Substitutions in a nanobody against a molybdopterin synthase sulfur carrier subunit

The target was the molybdopterin synthase sulfur carrier subunit of Amphibalanus amphitrite.

Target sequence: MPAAADVTLLLFAKARELVGSPQVSVSVPTECSGAELRELLVQTYPQLATLQGTFILAVNQRYLEADESVTIRRGDEVAVIPPISGADPNRDLGRSGHRSRAADAAVDP

Starting nanobody, numbered sequentially along the chain: QVQLVESGGGLVQAEGSLRLSCLVSGDIPAAYLLGWYRQAPGKQREFVARITASGDTTYADSVRGRFTISKDNSKKTLYLQMGSLQPEDTAVYYCRLLSAASYWGQGTQVTVSS

The structures were computed rather than measured, so read every effect on binding as a prediction.

Step 1 made S102I in CDR3 of the starting nanobody, and the predicted effect was strongly positive. Serine had only grazed target P2 and A3, whereas isoleucine packed against target P29 and E31. Elsewhere, binder R50 gained a salt bridge to target E36, and binder R96 lost its hydrogen bond to the backbone of target E31. The larger, nonpolar side chain probably helped by covering surface that serine left open. This design became the running best.

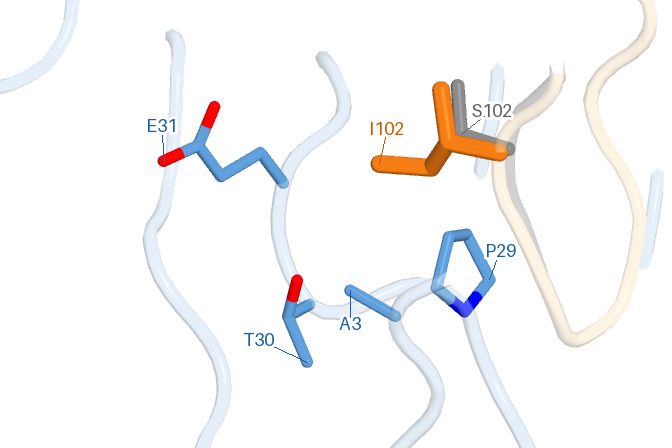
S102I beside target A3, P29, T30 and E31, with the old side chain in gray, the new one in orange and target residues in blue. In every panel, a dashed line is a polar contact in that particular model; the text goes by what most predictions agree on, which may be fewer bonds.

Step 2, Y59I+A101E+I102R, was superior to the running best by the score. Arginine at binder position 102 still lay against target E31 and added a hydrogen bond to its backbone, a suitable job for a long side chain with a polar tip. Binder A101 had rested on target P2, but the glutamate only skimmed A3 and A4, and position 59 had no lasting contact in either form. Binder R50 and Y103 stopped packing against target E36 and P2, respectively. The new hydrogen bond may have contributed, though this step could not separate the three substitutions. All were carried forward.

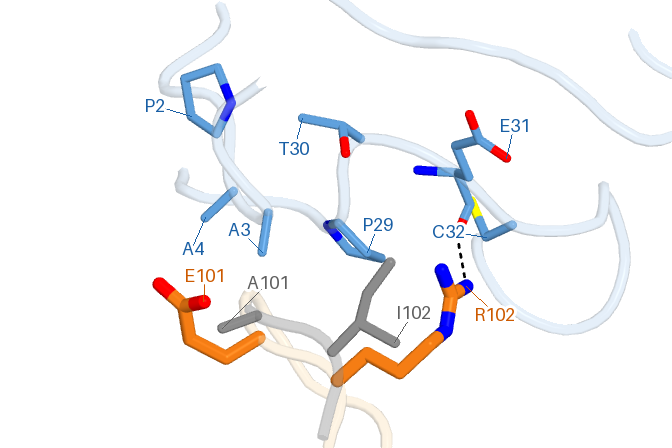
I102R and A101E with target P2, A3, A4 and P29 through C32.

Step 3 tried R96K+S99W+A100T, with a strongly negative predicted effect. In the running best, binder R96 formed a salt bridge with target E36, S99 lightly touched target P29 and L40, and A100 sat against target S27. The variant could not be placed reliably on the target, so its contacts were unknown. Lysine keeps the charge of arginine but has less reach, and tryptophan needs far more room than serine, so several causes were possible.

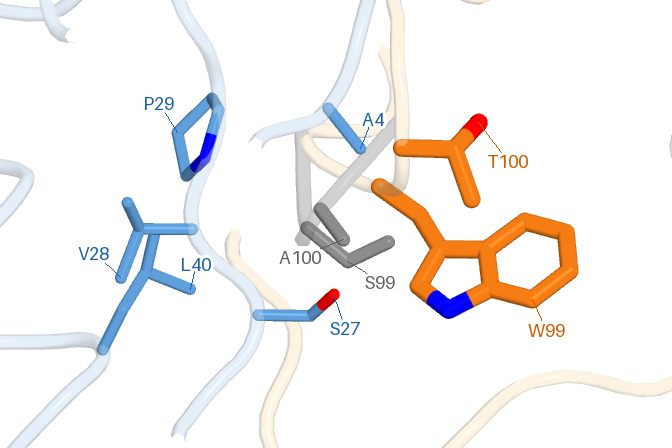
A100T and S99W overlaid on the earlier pose, near target A4, S27, V28, P29 and L40.

In step 4, A30T+T58R+E101W proved far inferior by the score. All three original residues lay at the fringe of the interface: binder A30 near target Q43, T58 near target E39, and E101 near target A3 and A4. Enlarging them together left no dependable model of the complex, which suggested that a light contact need not mean spare room.

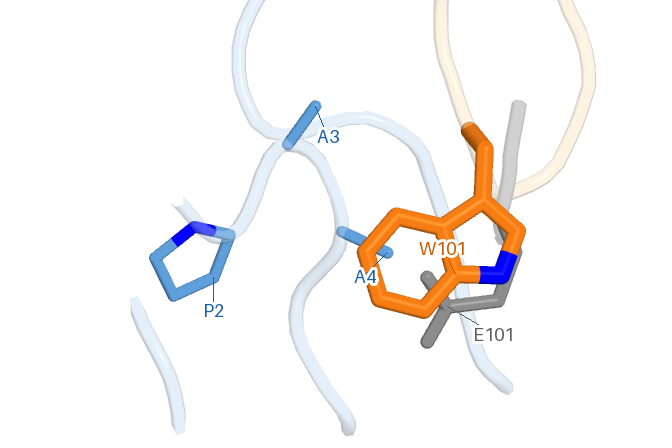
E101W beside target P2, A3 and A4.

The predicted effect of step 5, L33Y+T52H+A100M, was strongly negative. Binder L33 had nestled among E36, E39 and L40 on a target helix, with T52 against target Q43 and A100 against target S27. Every replacement was bulkier, and the binding geometry became uncertain. Crowding was a plausible cause, but it could not be assigned to one position.

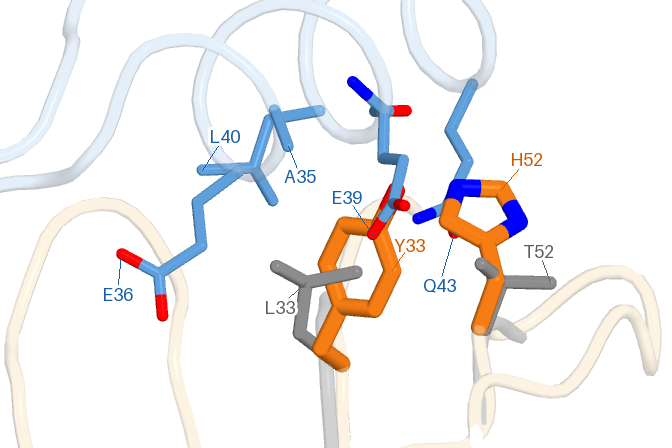
L33Y and T52H superimposed on the earlier pose, with target A35, E36, E39, L40 and Q43.

Step 6 introduced Y32H+A53Y+S99N and scored as far inferior. Binder Y32 and A53 had each made a backbone hydrogen bond with target Q43, while S99 hardly reached target P29 and L40. No trustworthy pose emerged afterward. Backbone bonds can survive a change of side chain, but only if the loop stays in place, and these substitutions may have shifted CDR1 or CDR2.

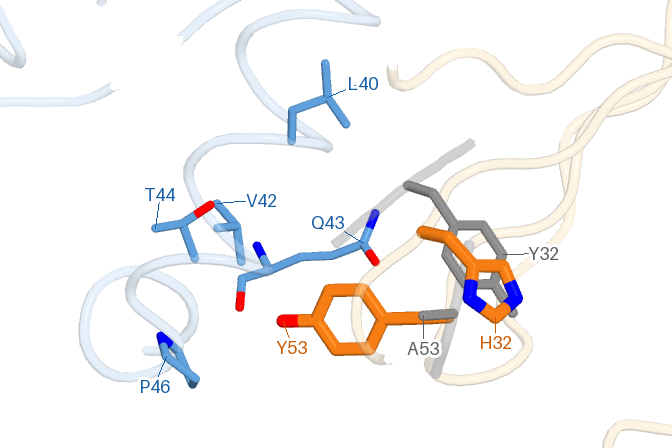
A53Y and Y32H placed on the earlier pose, near target L40, V42, Q43, T44 and P46.

Step 7 made the single substitution R102S, and its predicted effect was strongly negative. Restoring the starting serine removed both the packing against target E31 and the hydrogen bond to its backbone, leaving no stable contact. With nothing else changed, this showed that arginine mattered in the running best, presumably because it could reach the target strand.

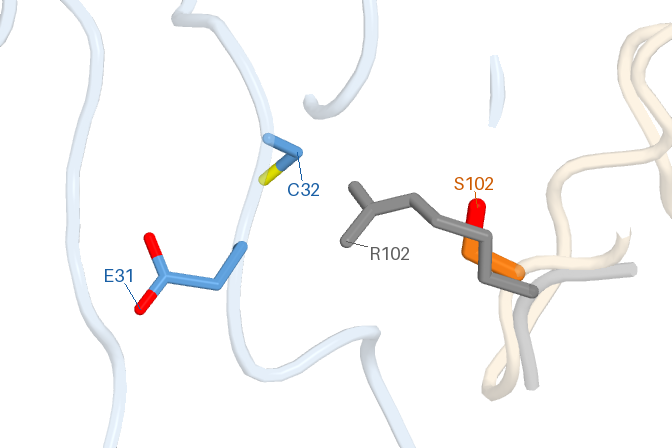
R102S next to target E31 and C32.

L33W, in step 8, was far inferior by the score. Leucine had fitted against target E36, E39 and L40, where it could meet another leucine and the nonpolar stems of two glutamates. With tryptophan, the nanobody had no well-defined position on the target. The rigid double ring was probably a poor match for that patch of helix.

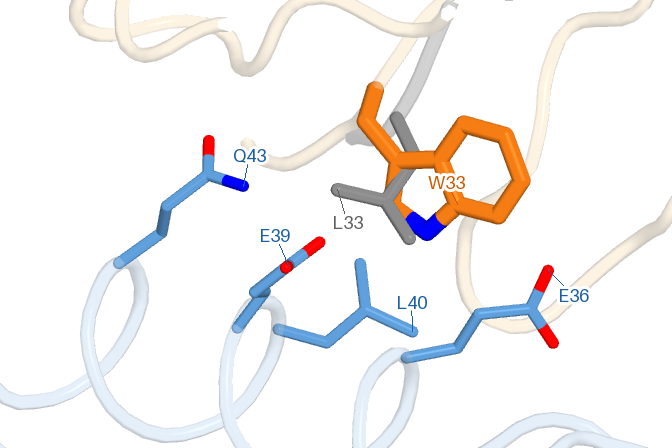
L33W overlaid on the earlier pose, facing target E36, E39, L40 and Q43.

Step 9 combined A30S+T52N+Y103W, for a positive predicted effect. Binder T52 had packed against target Q43, and asparagine kept that contact while adding a hydrogen bond to target E39. Binder position 30 still only brushed target Q43, and position 103 had no consistent contact before or after. An amide donating to a carboxylate was the most visible explanation, although T52N was never tested alone. All three substitutions entered the running best.

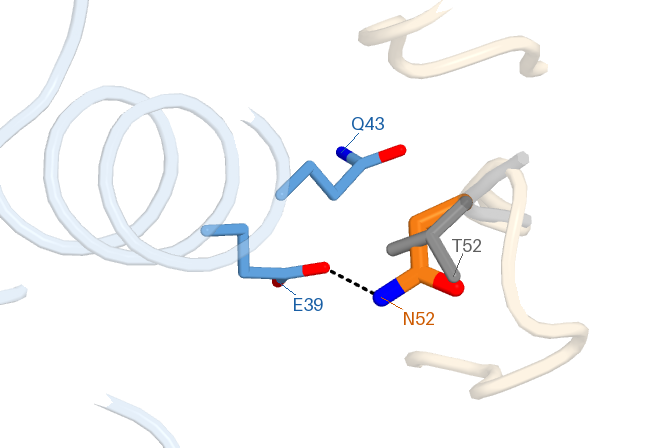
T52N with target E39 and Q43.

Step 10, A31G, gave a design far inferior to the new running best by the score. Binder A31 had packed against target Q43, whereas glycine made only glancing contact with L40 and Q43. Deleting one methyl group likely cost a close fit, and glycine may also have made CDR1 more flexible.

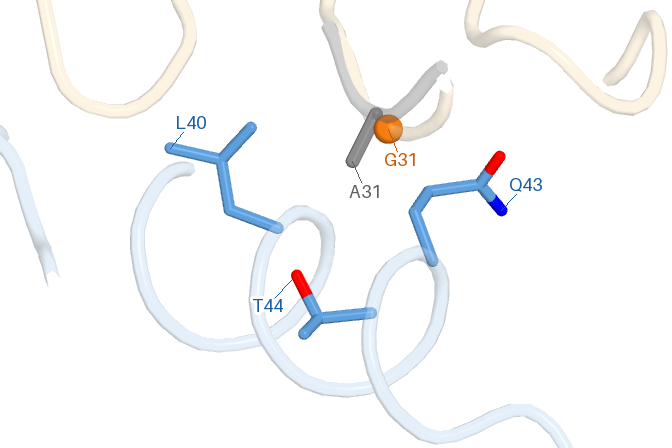
A31G near target L40, Q43 and T44.

For S30G+S54P+L98I in step 11, the predicted effect was strongly negative. Binder L98 had spanned target P29, E36 and L40, but isoleucine held only P29. Proline at binder position 54 packed more fully against target Q43, while position 30 stayed marginal. Binder N52 lost its contacts with target E39 and Q43, and R102 exchanged its hydrogen bond to the backbone of target E31 for a salt bridge to that residue. The new contacts apparently did not offset the losses along the helix.

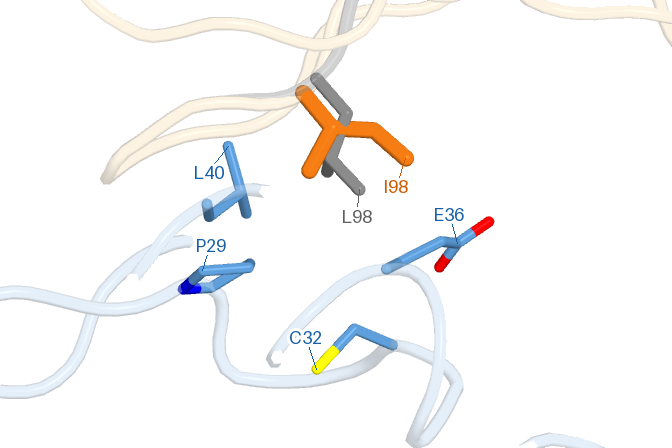
L98I among target P29, C32, E36 and L40.

Step 12 tested L33N, which the score rated far inferior. In place of the leucine packed against target E36, E39 and L40 stood a shorter, polar side chain, and the complex could not be modeled with confidence. Taken with L33W, this suggested that the site needed both nonpolar character and roughly the size of leucine, despite the nearby charges.

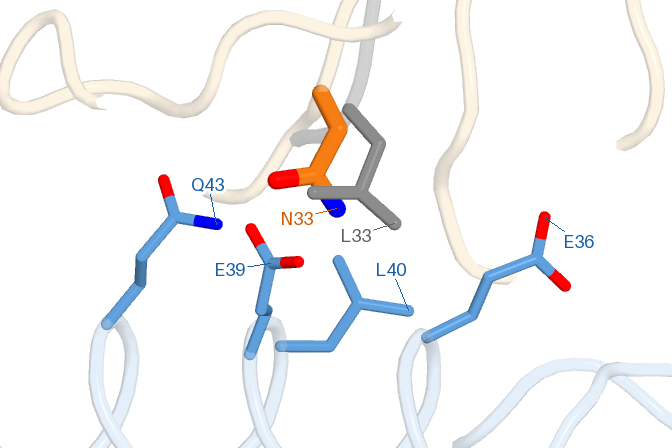
L33N set onto the earlier pose, with target E36, E39, L40 and Q43.

Step 13 applied A31S+Y32L+S99N, with a strongly negative predicted effect. Binder A31 and Y32 had both engaged target Q43, through packing and a backbone hydrogen bond respectively, and S99 had lain at the edge of target P29 and L40. The variant's placement was too uncertain to read contacts from. Disturbing CDR1 around target Q43 would fit the A31G result, but S99N could also have played a part.

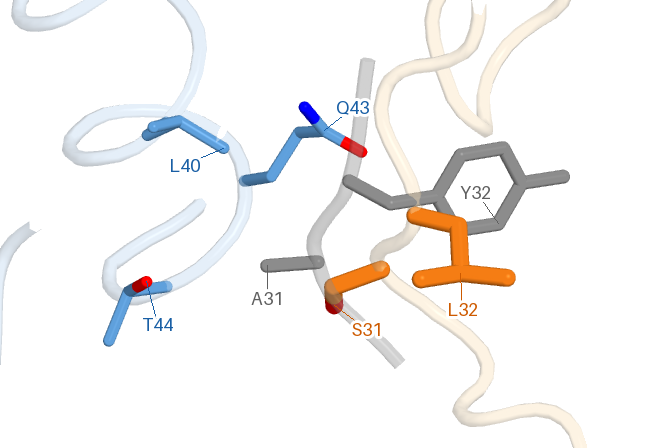
A31S and Y32L superimposed on the earlier pose, beside target L40, Q43 and T44.

In step 14, A31H+R50Y+E101V came out far inferior by the score. Tyrosine could not supply the positive charge that binder R50 had paired with target E39, and histidine put a ring where the small A31 had met target Q43. Binder E101 had scarcely touched the target. With no credible pose for the variant, lost charge pairing and crowding remained only possible explanations.

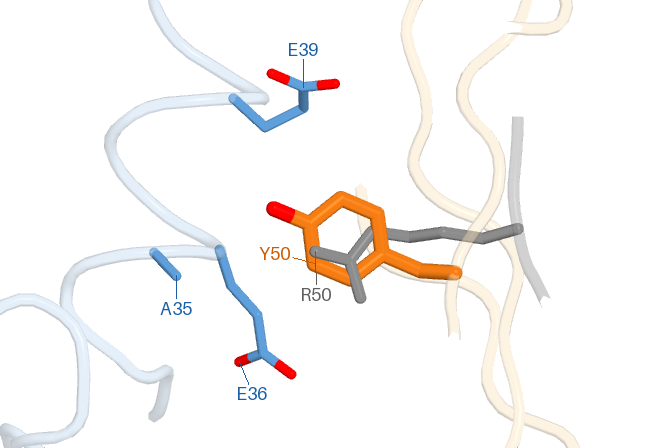
R50Y near target A35, E36 and E39.

The predicted effect of A100F, step 15, was negative. Alanine had contacted target S27, and phenylalanine reached both S27 and A4, while binder R102 gained a salt bridge to target E31. These added contacts did not explain the decline.

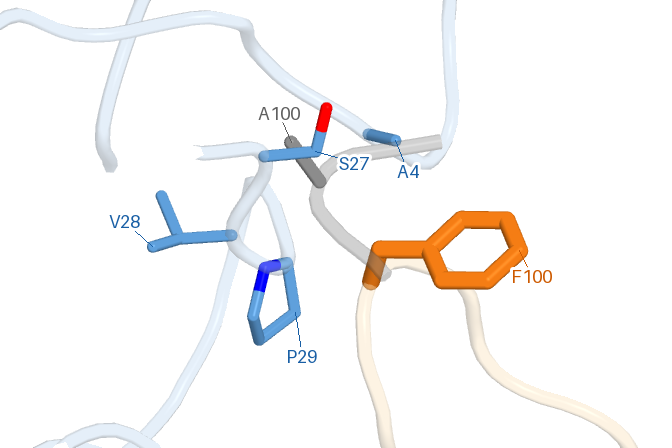
A100F with target A4, S27, V28 and P29.

Step 16 made R102G, which was inferior by the score. Glycine gave up both interactions with target E31 and merely grazed target P2. However, binder R96 regained its hydrogen bond to the backbone of target E31, and binder W103 settled against target P2. That partial compensation may be why glycine cost less than serine had at the same position.

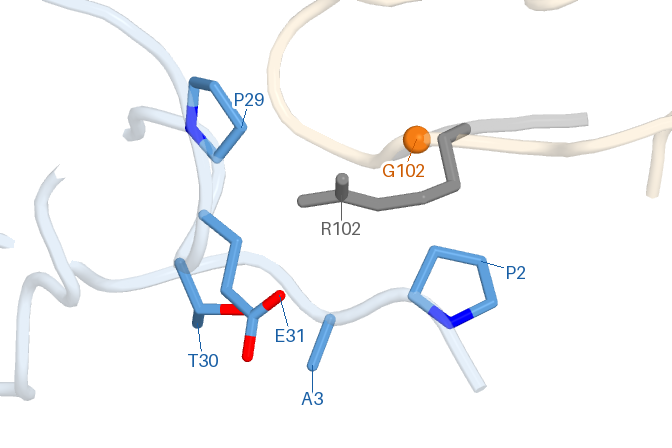
R102G near target P2, A3, P29, T30 and E31.

With A31L+L98M+R102M, step 17 had a strongly negative predicted effect. It altered three contacts at once: binder A31 with target Q43, L98 with target P29, E36 and L40, and R102 with target E31. No reliable binding arrangement was found. All the new side chains were nonpolar, suggesting that hydrophobicity alone could not replace the original shapes and hydrogen bonding.

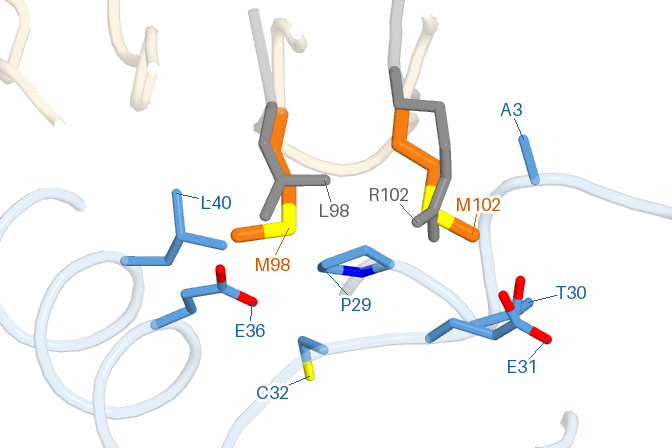
L98M and R102M with target A3, P29 through C32, E36 and L40.

Step 18, A100I, was far inferior by the score. Like phenylalanine, isoleucine kept the contact with target S27 and added A4, so the contacts again offered no explanation. Extra bulk here may have strained CDR3, perhaps more so when the side chain branched close to the backbone.

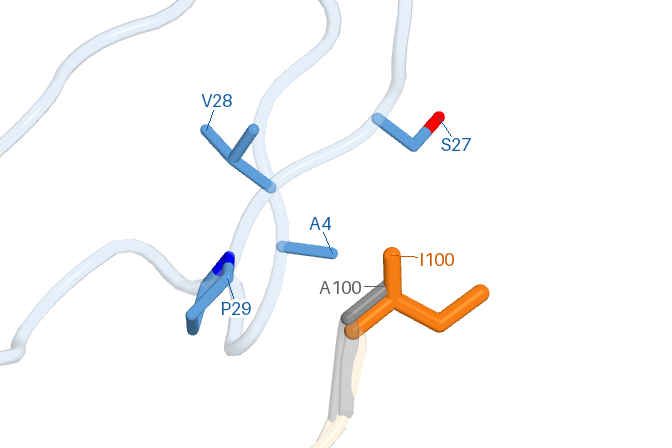
A100I beside target A4, S27, V28 and P29.

Step 19 tried L98I alone, and the predicted effect was strongly negative. Leucine had bridged P29 on the target strand and E36 and L40 on the helix, whereas the isoleucine variant could not be positioned with confidence. The two residues have the same size and similar hydrophobicity, so the location of the branch probably mattered. This substitution could also account for much of the loss in step 11.

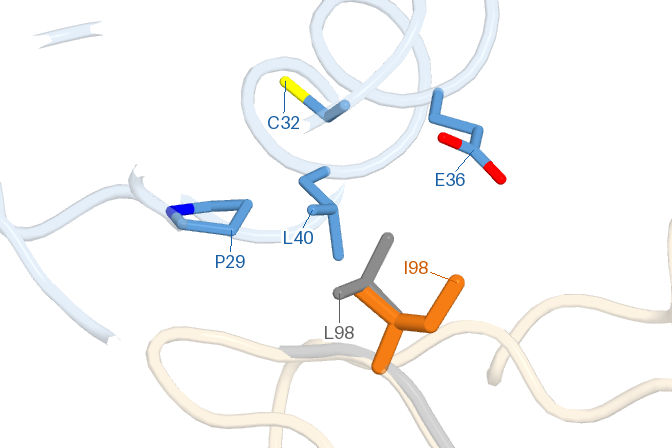
L98I overlaid on the earlier pose, among target P29, C32, E36 and L40.

The best design overall was the one from step 9, which carried A30S+T52N+Y59I+A101E+S102R+Y103W relative to the start. It was far superior to the starting nanobody by the score, and its interface was modeled with confidence.

Final sequence: QVQLVESGGGLVQAEGSLRLSCLVSGDIPSAYLLGWYRQAPGKQREFVARINASGDTTIADSVRGRFTISKDNSKKTLYLQMGSLQPEDTAVYYCRLLSAERWWGQGTQVTVSS

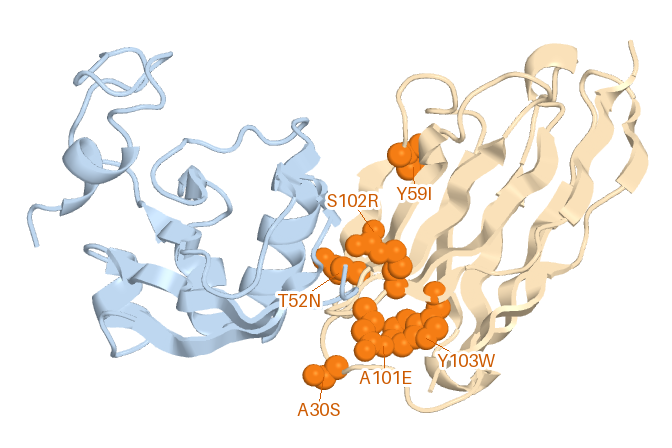
The whole final complex, with the target in pale blue, the binder in pale orange and side chains that differ from the start as orange spheres.

Against this target, the predictions favored a binder that covered the helix face from E36 to Q43 and the neighboring strand from S27 to E31. At the center they favored leucines at binder positions 33 and 98, both against target E36 and L40. Around these, the target's glutamates had charged or polar partners: binder R96 and Y37 for target E36, and binder R50 and N52 for target E39, although none of those four was varied alone. Target Q43 was held by a small alanine at binder position 31, by packing from N52 and by backbone hydrogen bonds with Y32 and A53. Along the strand, the predictions favored alanine at binder position 100 and a side chain at 102 long enough to reach target E31, such as isoleucine or the arginine of the best design.

The predictions disfavored tryptophan or asparagine at binder position 33, isoleucine at 98, glycine at 31, phenylalanine or isoleucine at 100, and serine or glycine at 102. They favored keeping the close fit at the center, and did not reward extra contacts at position 100.